Q: The target is a bacterial BrnT family toxin: MDIELDTEKDAINRAKHGFPLALGLIVLENRVGDVADPREYVSEFGTEYRRLAFGMIGGRLFVCVYTMRGETYRLISVRKANKREQRTWLR

The starting nanobody, numbered sequentially, is: QVQLQESGGGLVQAGGSLRLSCAASGSISPFKYMGWYRQAPGKQRELVAVIIGGRTFYADSVKGRFTISRDNAKNTVYLQMDSLRPEDTAVYYCNAAEDITNLPLYWGQGTQVTVSS

Backbone model:
Amino acid sequence: MDIELDTEKDAINRAKHGFPLALGLIVLENRVGDVADPREYVSEFGTEYRRLAFGMIGGRLFVCVYTMRGETYRLISVRKANKREQRTWLR
Amino acid sequence: QVQLQESGGGLVQAGGSLRLSCAASGSISPFKYMGWYRQAPGKQRELVAVIIGGRTFYADSVKGRFTISRDNAKNTVYLQMDSLRPEDTAVYYCNAAEDITNLPLYWGQGTQVTVSS
Repeated sequence: MDIELDTEKDAINRAKHGFPLALGLIVLENRVGDVADPREYVSEFGTEYRRLAFGMIGGRLFVCVYTMRGETYRLISVRKANKREQRTWLR
Repeated sequence: QVQLQESGGGLVQAGGSLRLSCAASGSISPFKYMGWYRQAPGKQRELVAVIIGGRTFYADSVKGRFTISRDNAKNTVYLQMDSLRPEDTAVYYCNAAEDITNLPLYWGQGTQVTVSS
């Protein structure tokens, strides 16, 4: 599994969610769900399609937002799952 | 109580090399996350390199020049810095976590690296 980490996105994730963005690797490796992000993101290169991976780490559900660049996972954010997400994936 | 202490910083000419070390004390288990960050004057602290889950990751600005490694027996992480440039001048901080799902991460006090042209 090839992964890209952007230093600017890492700084934003640590400030906003308190986690280093690299935690997303562990979420992806332990995912129990992976769905398309329903929101569309437009960039100078067209529409960016993002996915949400849901994974268990230490008994806690996390969410990693990512996009694909070829076969490489480009990590965008990582956070704890909210209550609705927990109900969906943790039965 | 976990404490992290960086060492190996200093003054070096451009093109030179330094090896940073970060020794951890007060932990009885291997860290699952170990990383190096740096902060230049007037800038935000930024990721340099990380070891997590047996994988290593580098900022684009240091790929091919810096190498992160660890010695679990000494509970120490290293940053080998080669082909140094003036823009690498910063305070370098290590950080680590025994369990990356429980905040906070542990941070060292920092070591100054100064690269002269």

All structures and binding effects here are predictions from modelled interfaces, not measurements.

Binder N102, in CDR3, only grazes target R60. Does N102S weaken or strengthen the association?

A: Neither, by prediction. Serine makes no steady contact, and the asparagine probably offers little to lose. The starting design remains the current lead.

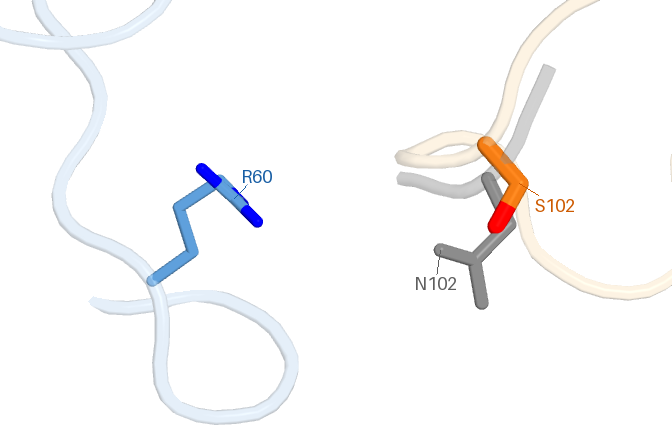
N102S near R60, with the old side chain gray, the new one orange and target residues blue. Each close-up shows one of several predicted models, with close polar atoms joined by dashes; the text goes by what most predictions agree on, which may be fewer bonds.

Q: Binder I52 touches target A22 and I26, and binder R55 touches target L25 and hydrogen-bonds to M1's backbone. Binder T101 meets target I57 and F62, and binder L103 meets G18 and F19. Do I52Y, R55M, T101F and L103M together make a better or worse binder?

A: A far worse one, as modelled, with no reliable placement on the target. The larger rings may crowd the interface, but no single change can be blamed.

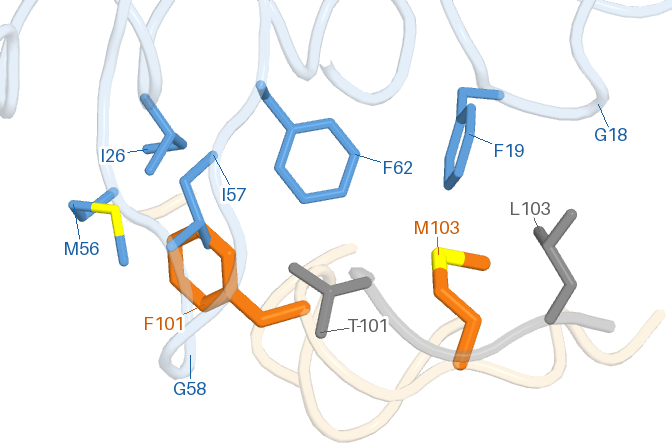
T101F and L103M overlaid on the earlier pose, near target G18, F19, I57 and F62.

Q: Binder F57 rests on target I3, L5 and L25, and binder I100 on L23 and I26. Would dropping the mutant with F57M, I100V, T101I and L103F mean missing a better binder?

A: No, predicted binding is about the same. M57 adds target A22, V100 keeps only L23, I101 retains threonine's partners, and F103 has no steady contact. Gains and losses may cancel.

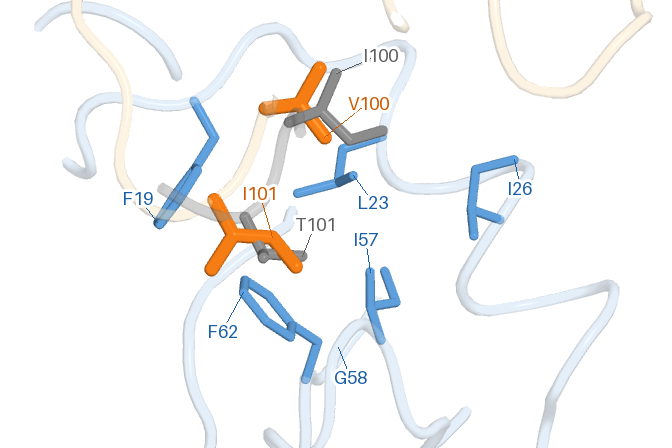
T101I and I100V near target L23, I26, I57 and F62.

Q: How would I52M alone, at the CDR2 position facing target A22 and I26, change engagement?

A: It weakens predicted engagement. Methionine keeps both partners and adds L25, while binder framework residue Y37 loses its hydrogen bond to target R14. Branched isoleucine may fit this spot better than a longer, flexible chain.

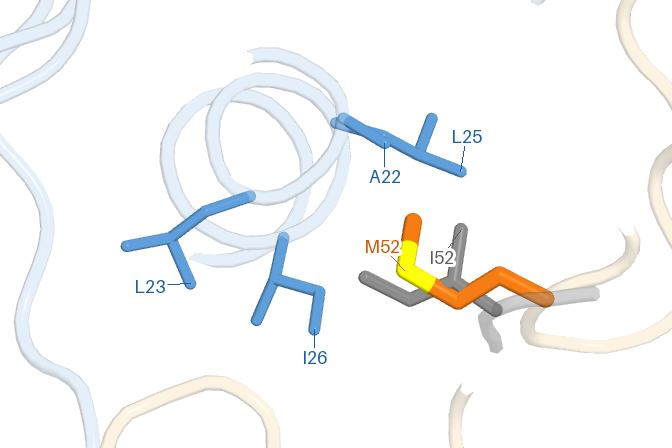
I52M with target A22, L23, L25 and I26.

Q: Might F57M alone, replacing the CDR2 ring on target I3, L5 and L25, bind more poorly?

A: No, binding should be similar. Methionine keeps those partners and adds A22, suggesting that this nonpolar patch accepts more than one shape.

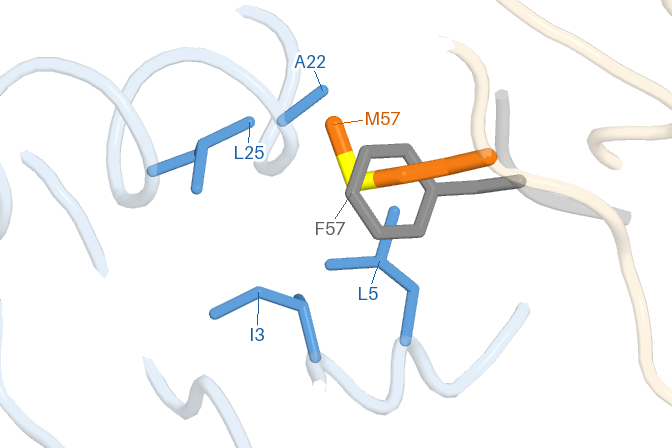
F57M with target I3, L5, A22 and L25.

Q: What happens when the binder carries F57Y at that same patch?

A: Predicted binding improves, and this becomes the current lead. Tyrosine keeps target I3 and L5, leaves L25 and hydrogen-bonds to L5's backbone. Binder Q44 and E46 also reach target T7, while binder R55 loses its bond to M1. The gain may reflect this broader resettling as much as the new hydroxyl.

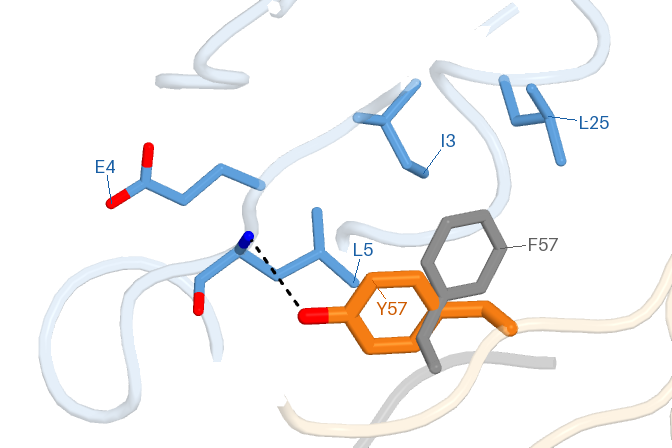
F57Y with target I3, E4, L5 and L25.

Q: Binder L105, in CDR3, lies against target R14 and P20. Does L105F weaken or strengthen the association?

A: Neither, in the model. The ring touches F19 and P20, and binder Y33 and N95 gain hydrogen bonds to target R14. Those additions bring no clear benefit, so leucine stays.

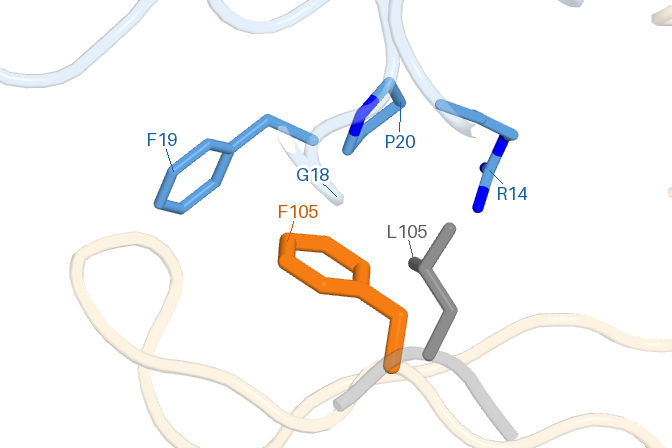
L105F with target R14, G18, F19 and P20.

Q: Binder Y57 touches target I3 and L5 and bonds to L5's backbone. Does Y57I make a better or worse binder?

A: Neither; it is predicted to stay comparable. Isoleucine contacts target L5, A22 and L25 without that hydrogen bond, so nonpolar packing can apparently stand in for it. Tyrosine stays.

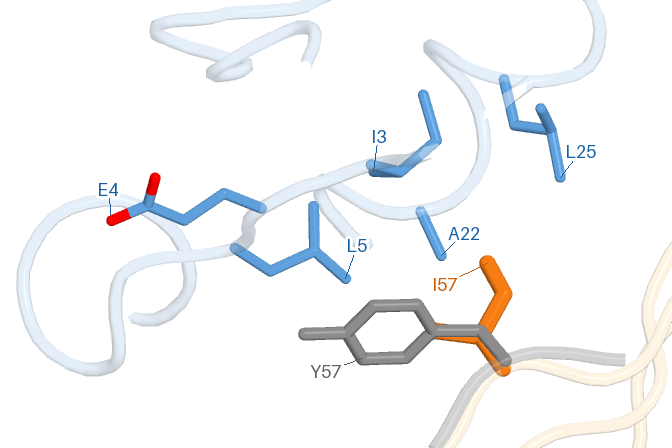
Y57I with target I3, L5, A22 and L25.

Q: Binder Y33, in CDR1, sits against target P20. Would dropping Y33R mean missing a better binder?

A: No, predicted binding declines sharply, and the model finds no dependable arrangement. Aromatic rings pack well against proline, and a flexible, charged arginine is probably a poor substitute.

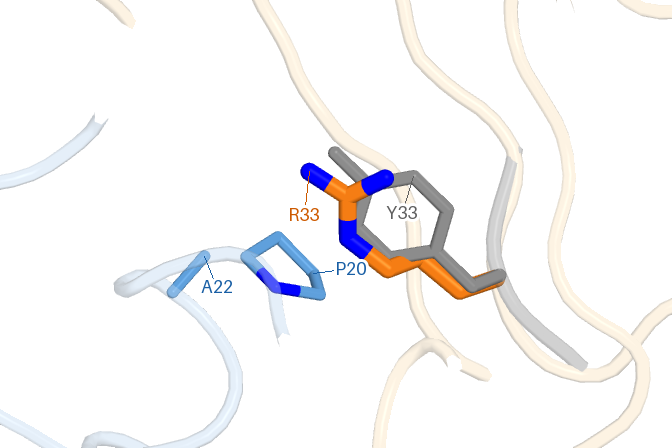
Y33R overlaid on the earlier pose, near target P20 and A22.

Q: Binder G53, in CDR2, hardly reaches target I26. How would G53L change engagement?

A: It strengthens predicted engagement and joins Y57 in the current lead. Leucine packs against I26, plausibly covering nonpolar surface that glycine leaves open. Binder R55 also reaches I26, and binder T101's backbone gains a hydrogen bond to target K80.

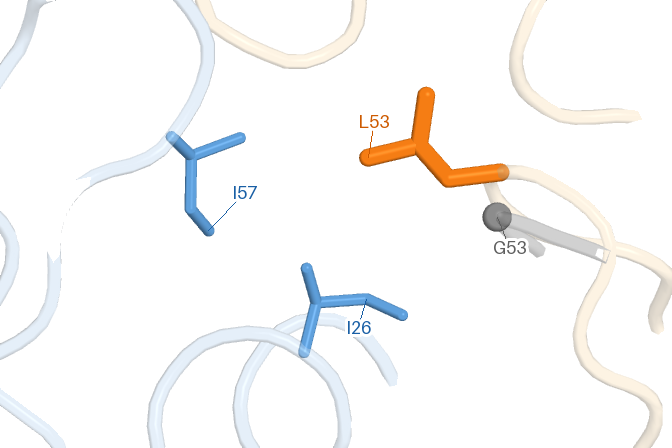
G53L with target I26 and I57.

Q: Binder L105 now only brushes target R14 and P20. Might L105D bind more poorly?

A: Yes, much poorer binding is expected. Aspartate forms a salt bridge with R14, but binder Y37, Q44 and L103 lose packing against target D10, T7 and F19, respectively. The bridge may not repay the cost of stripping water from a charge, at a site that accepts leucine or phenylalanine.

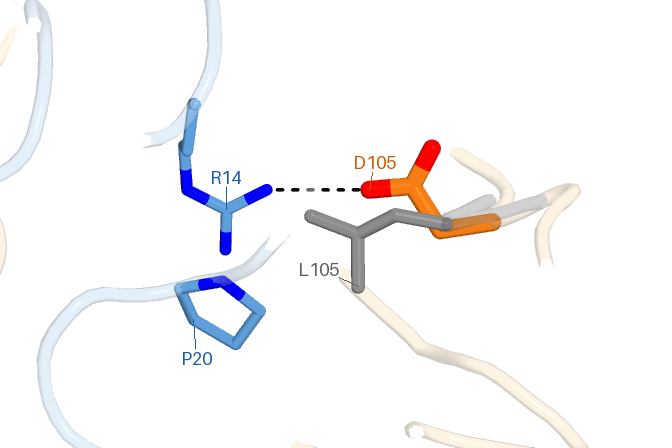
L105D with target R14 and P20.

Q: Binder I52 touches target A22, L23 and I26, and binder R55 touches I26 and forms a salt bridge with E29. Binder Y57 covers target I3 and L5, and binder L103 meets G18 and F19. What happens with I52R, R55T, Y57T and L103Y?

A: Predicted binding deteriorates greatly, and no trustworthy pose emerges. Putting a charge on a nonpolar patch and removing the salt bridge are both plausible causes, but they cannot be separated here.

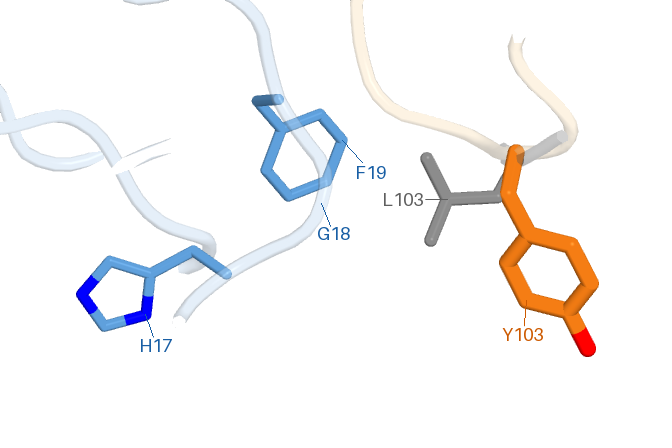
L103Y overlaid on the earlier pose, near target H17, G18 and F19.

Q: Binder T56 grazes target L25, and binder N102 grazes R60 and K80, while I52 and L103 sit as before. Do I52F, T56S, N102A and L103G weaken or strengthen the association?

A: They weaken it greatly in the prediction, and the binder shifts. F52 keeps target L23 and I26, the other three make no steady contact, and binder R55 loses packing on I26 and E29. Added bulk at 52 and the missing side chain at 103 may both contribute.

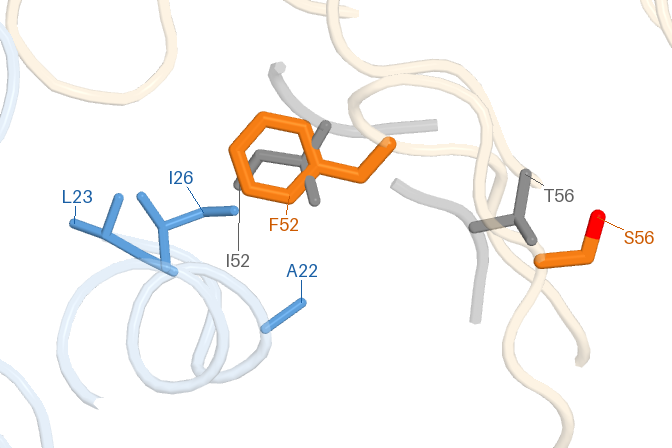
I52F and T56S with target A22, L23 and I26.

Q: Binder I100, in CDR3, touches target P20 and L23. Does I100V make a better or worse binder?

A: Neither; the modelled result is comparable. Valine keeps only L23, and binder L103 loses target F19, so this position seems to tolerate slight trimming. Isoleucine stays.

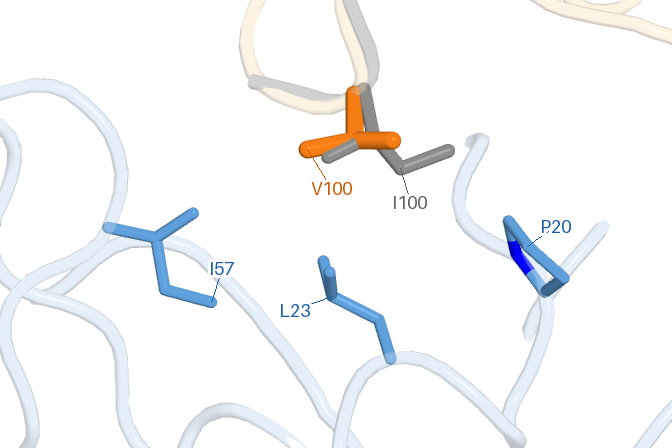
I100V with target P20, L23 and I57.

Q: Binder Y33, I52, L53 and I100 together cover target P20, A22, L23 and I26. Would dropping the mutant with Y33L, I52E, L53Y and I100Q mean missing a better binder?

A: No, computed binding falls steeply, with no credible docking position. Glutamate and glutamine probably suit this nonpolar surface poorly, though the other changes may share the blame.

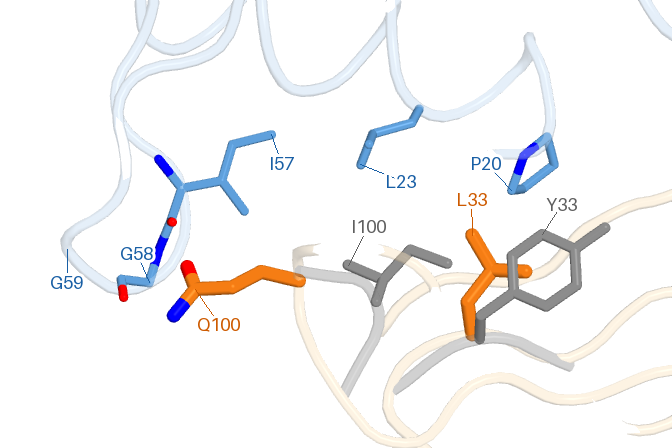
I100Q and Y33L overlaid on the earlier pose, near target P20, L23 and I57.

Q: Binder I52 and R55 lie along the target helix from A22 to E29, with binder Y57 on target I3 and L5, and binder L103 on G18 and F19. How would I52T, R55L, Y57Q and L103F change engagement?

A: They weaken predicted engagement severely, leaving the placement uncertain. Two packing residues become more polar and the partner for target E29 disappears, any of which could matter.

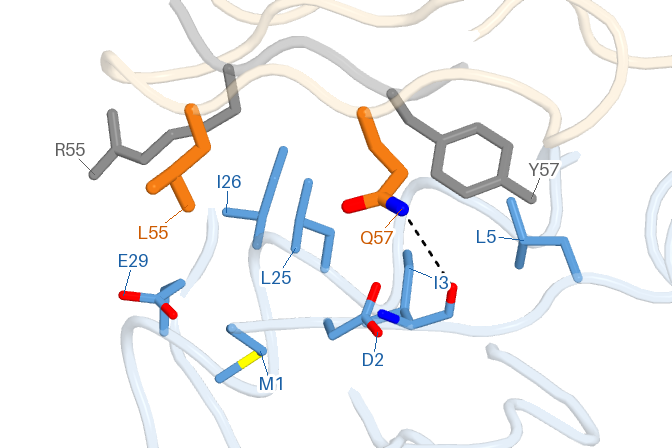
Y57Q and R55L with target I3, L5, L25, I26 and E29.

Q: Binder S29, in CDR1, has no steady contact. In CDR3, I100 touches target P20 and L23, L103 touches G18 and F19, and T101 touches I57 and F62 while its backbone bonds to K80. Might the mutant with S29V, I100L, T101V and L103F bind more poorly?

A: No, it should bind better, and it becomes the current lead. L100 contacts target L23 and I57, V101 meets G58 and R60 while keeping the K80 bond, and F103 spans F19, P20 and L23. V29 still has no steady contact. CDR3 may fit better as a whole, but no single change earns the credit; F103 also appears in mutants that bring no gain.

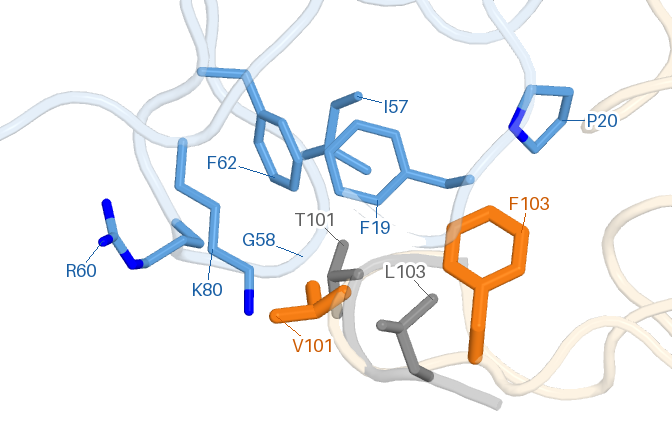
T101V and L103F with target F19, P20, G58, R60 and K80.

Q: Binder I52 touches target A22 and I26, and binder R55 pairs with E29. Binder L100 meets target L23 and I57, and binder L105 skims R14 and P20. What happens with I52M, R55H, L100Y and L105F?

A: Predicted binding deteriorates greatly. M52 and Y100 keep their partners, F105 touches target P20, and H55 meets L25, I26 and E29 without a salt bridge. Binder V101 and F103 lose target G58 and P20, respectively. The lost charge pair may matter, and I52M is also unfavorable alone in an earlier mutant.

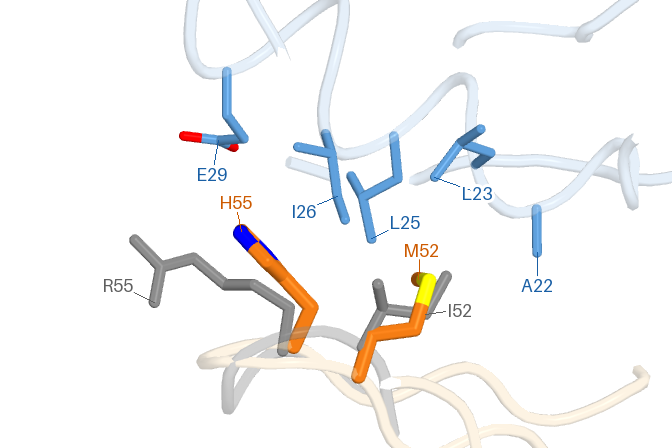
I52M and R55H with target A22, L25, I26 and E29.

Q: Which design comes out best overall?

A: The one carrying S29V, G53L, F57Y, I100L, T101V and L103F, predicted to bind far better than the start: QVQLQESGGGLVQAGGSLRLSCAASGSIVPFKYMGWYRQAPGKQRELVAVIILGRTYYADSVKGRFTISRDNAKNTVYLQMDSLRPEDTAVYYCNAAEDLVNFPLYWGQGTQVTVSS

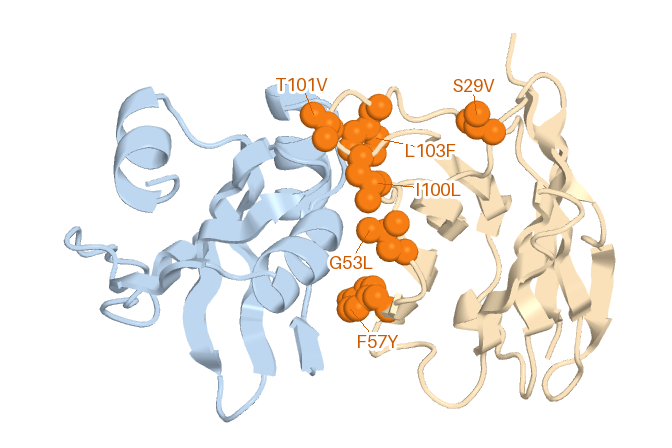
The final complex, with the target pale blue, the binder pale orange and the changed side chains as orange spheres.

Q: What does this target want from a binder?

A: The predictions favor well-fitted nonpolar side chains over target F19, P20, A22, L23 and I26. On the binder, that means tyrosine at 33, isoleucine at 52, leucine rather than glycine at 53, and L100, V101 and F103 as a set. Binder position 57, beside target I3 and L5, does best with tyrosine or isoleucine.

Polar contacts complete the modelled interface: binder Y37 bonds to target D10, binder R55 pairs with E29, and binder N102 and the V101 backbone bond to K80.

The predictions discourage arginine at binder 33 and aspartate at 105, even with its salt bridge. Every mutant replacing binder I52 fares worse, although only methionine is tried alone. Extra contacts by themselves do not reliably improve predicted binding.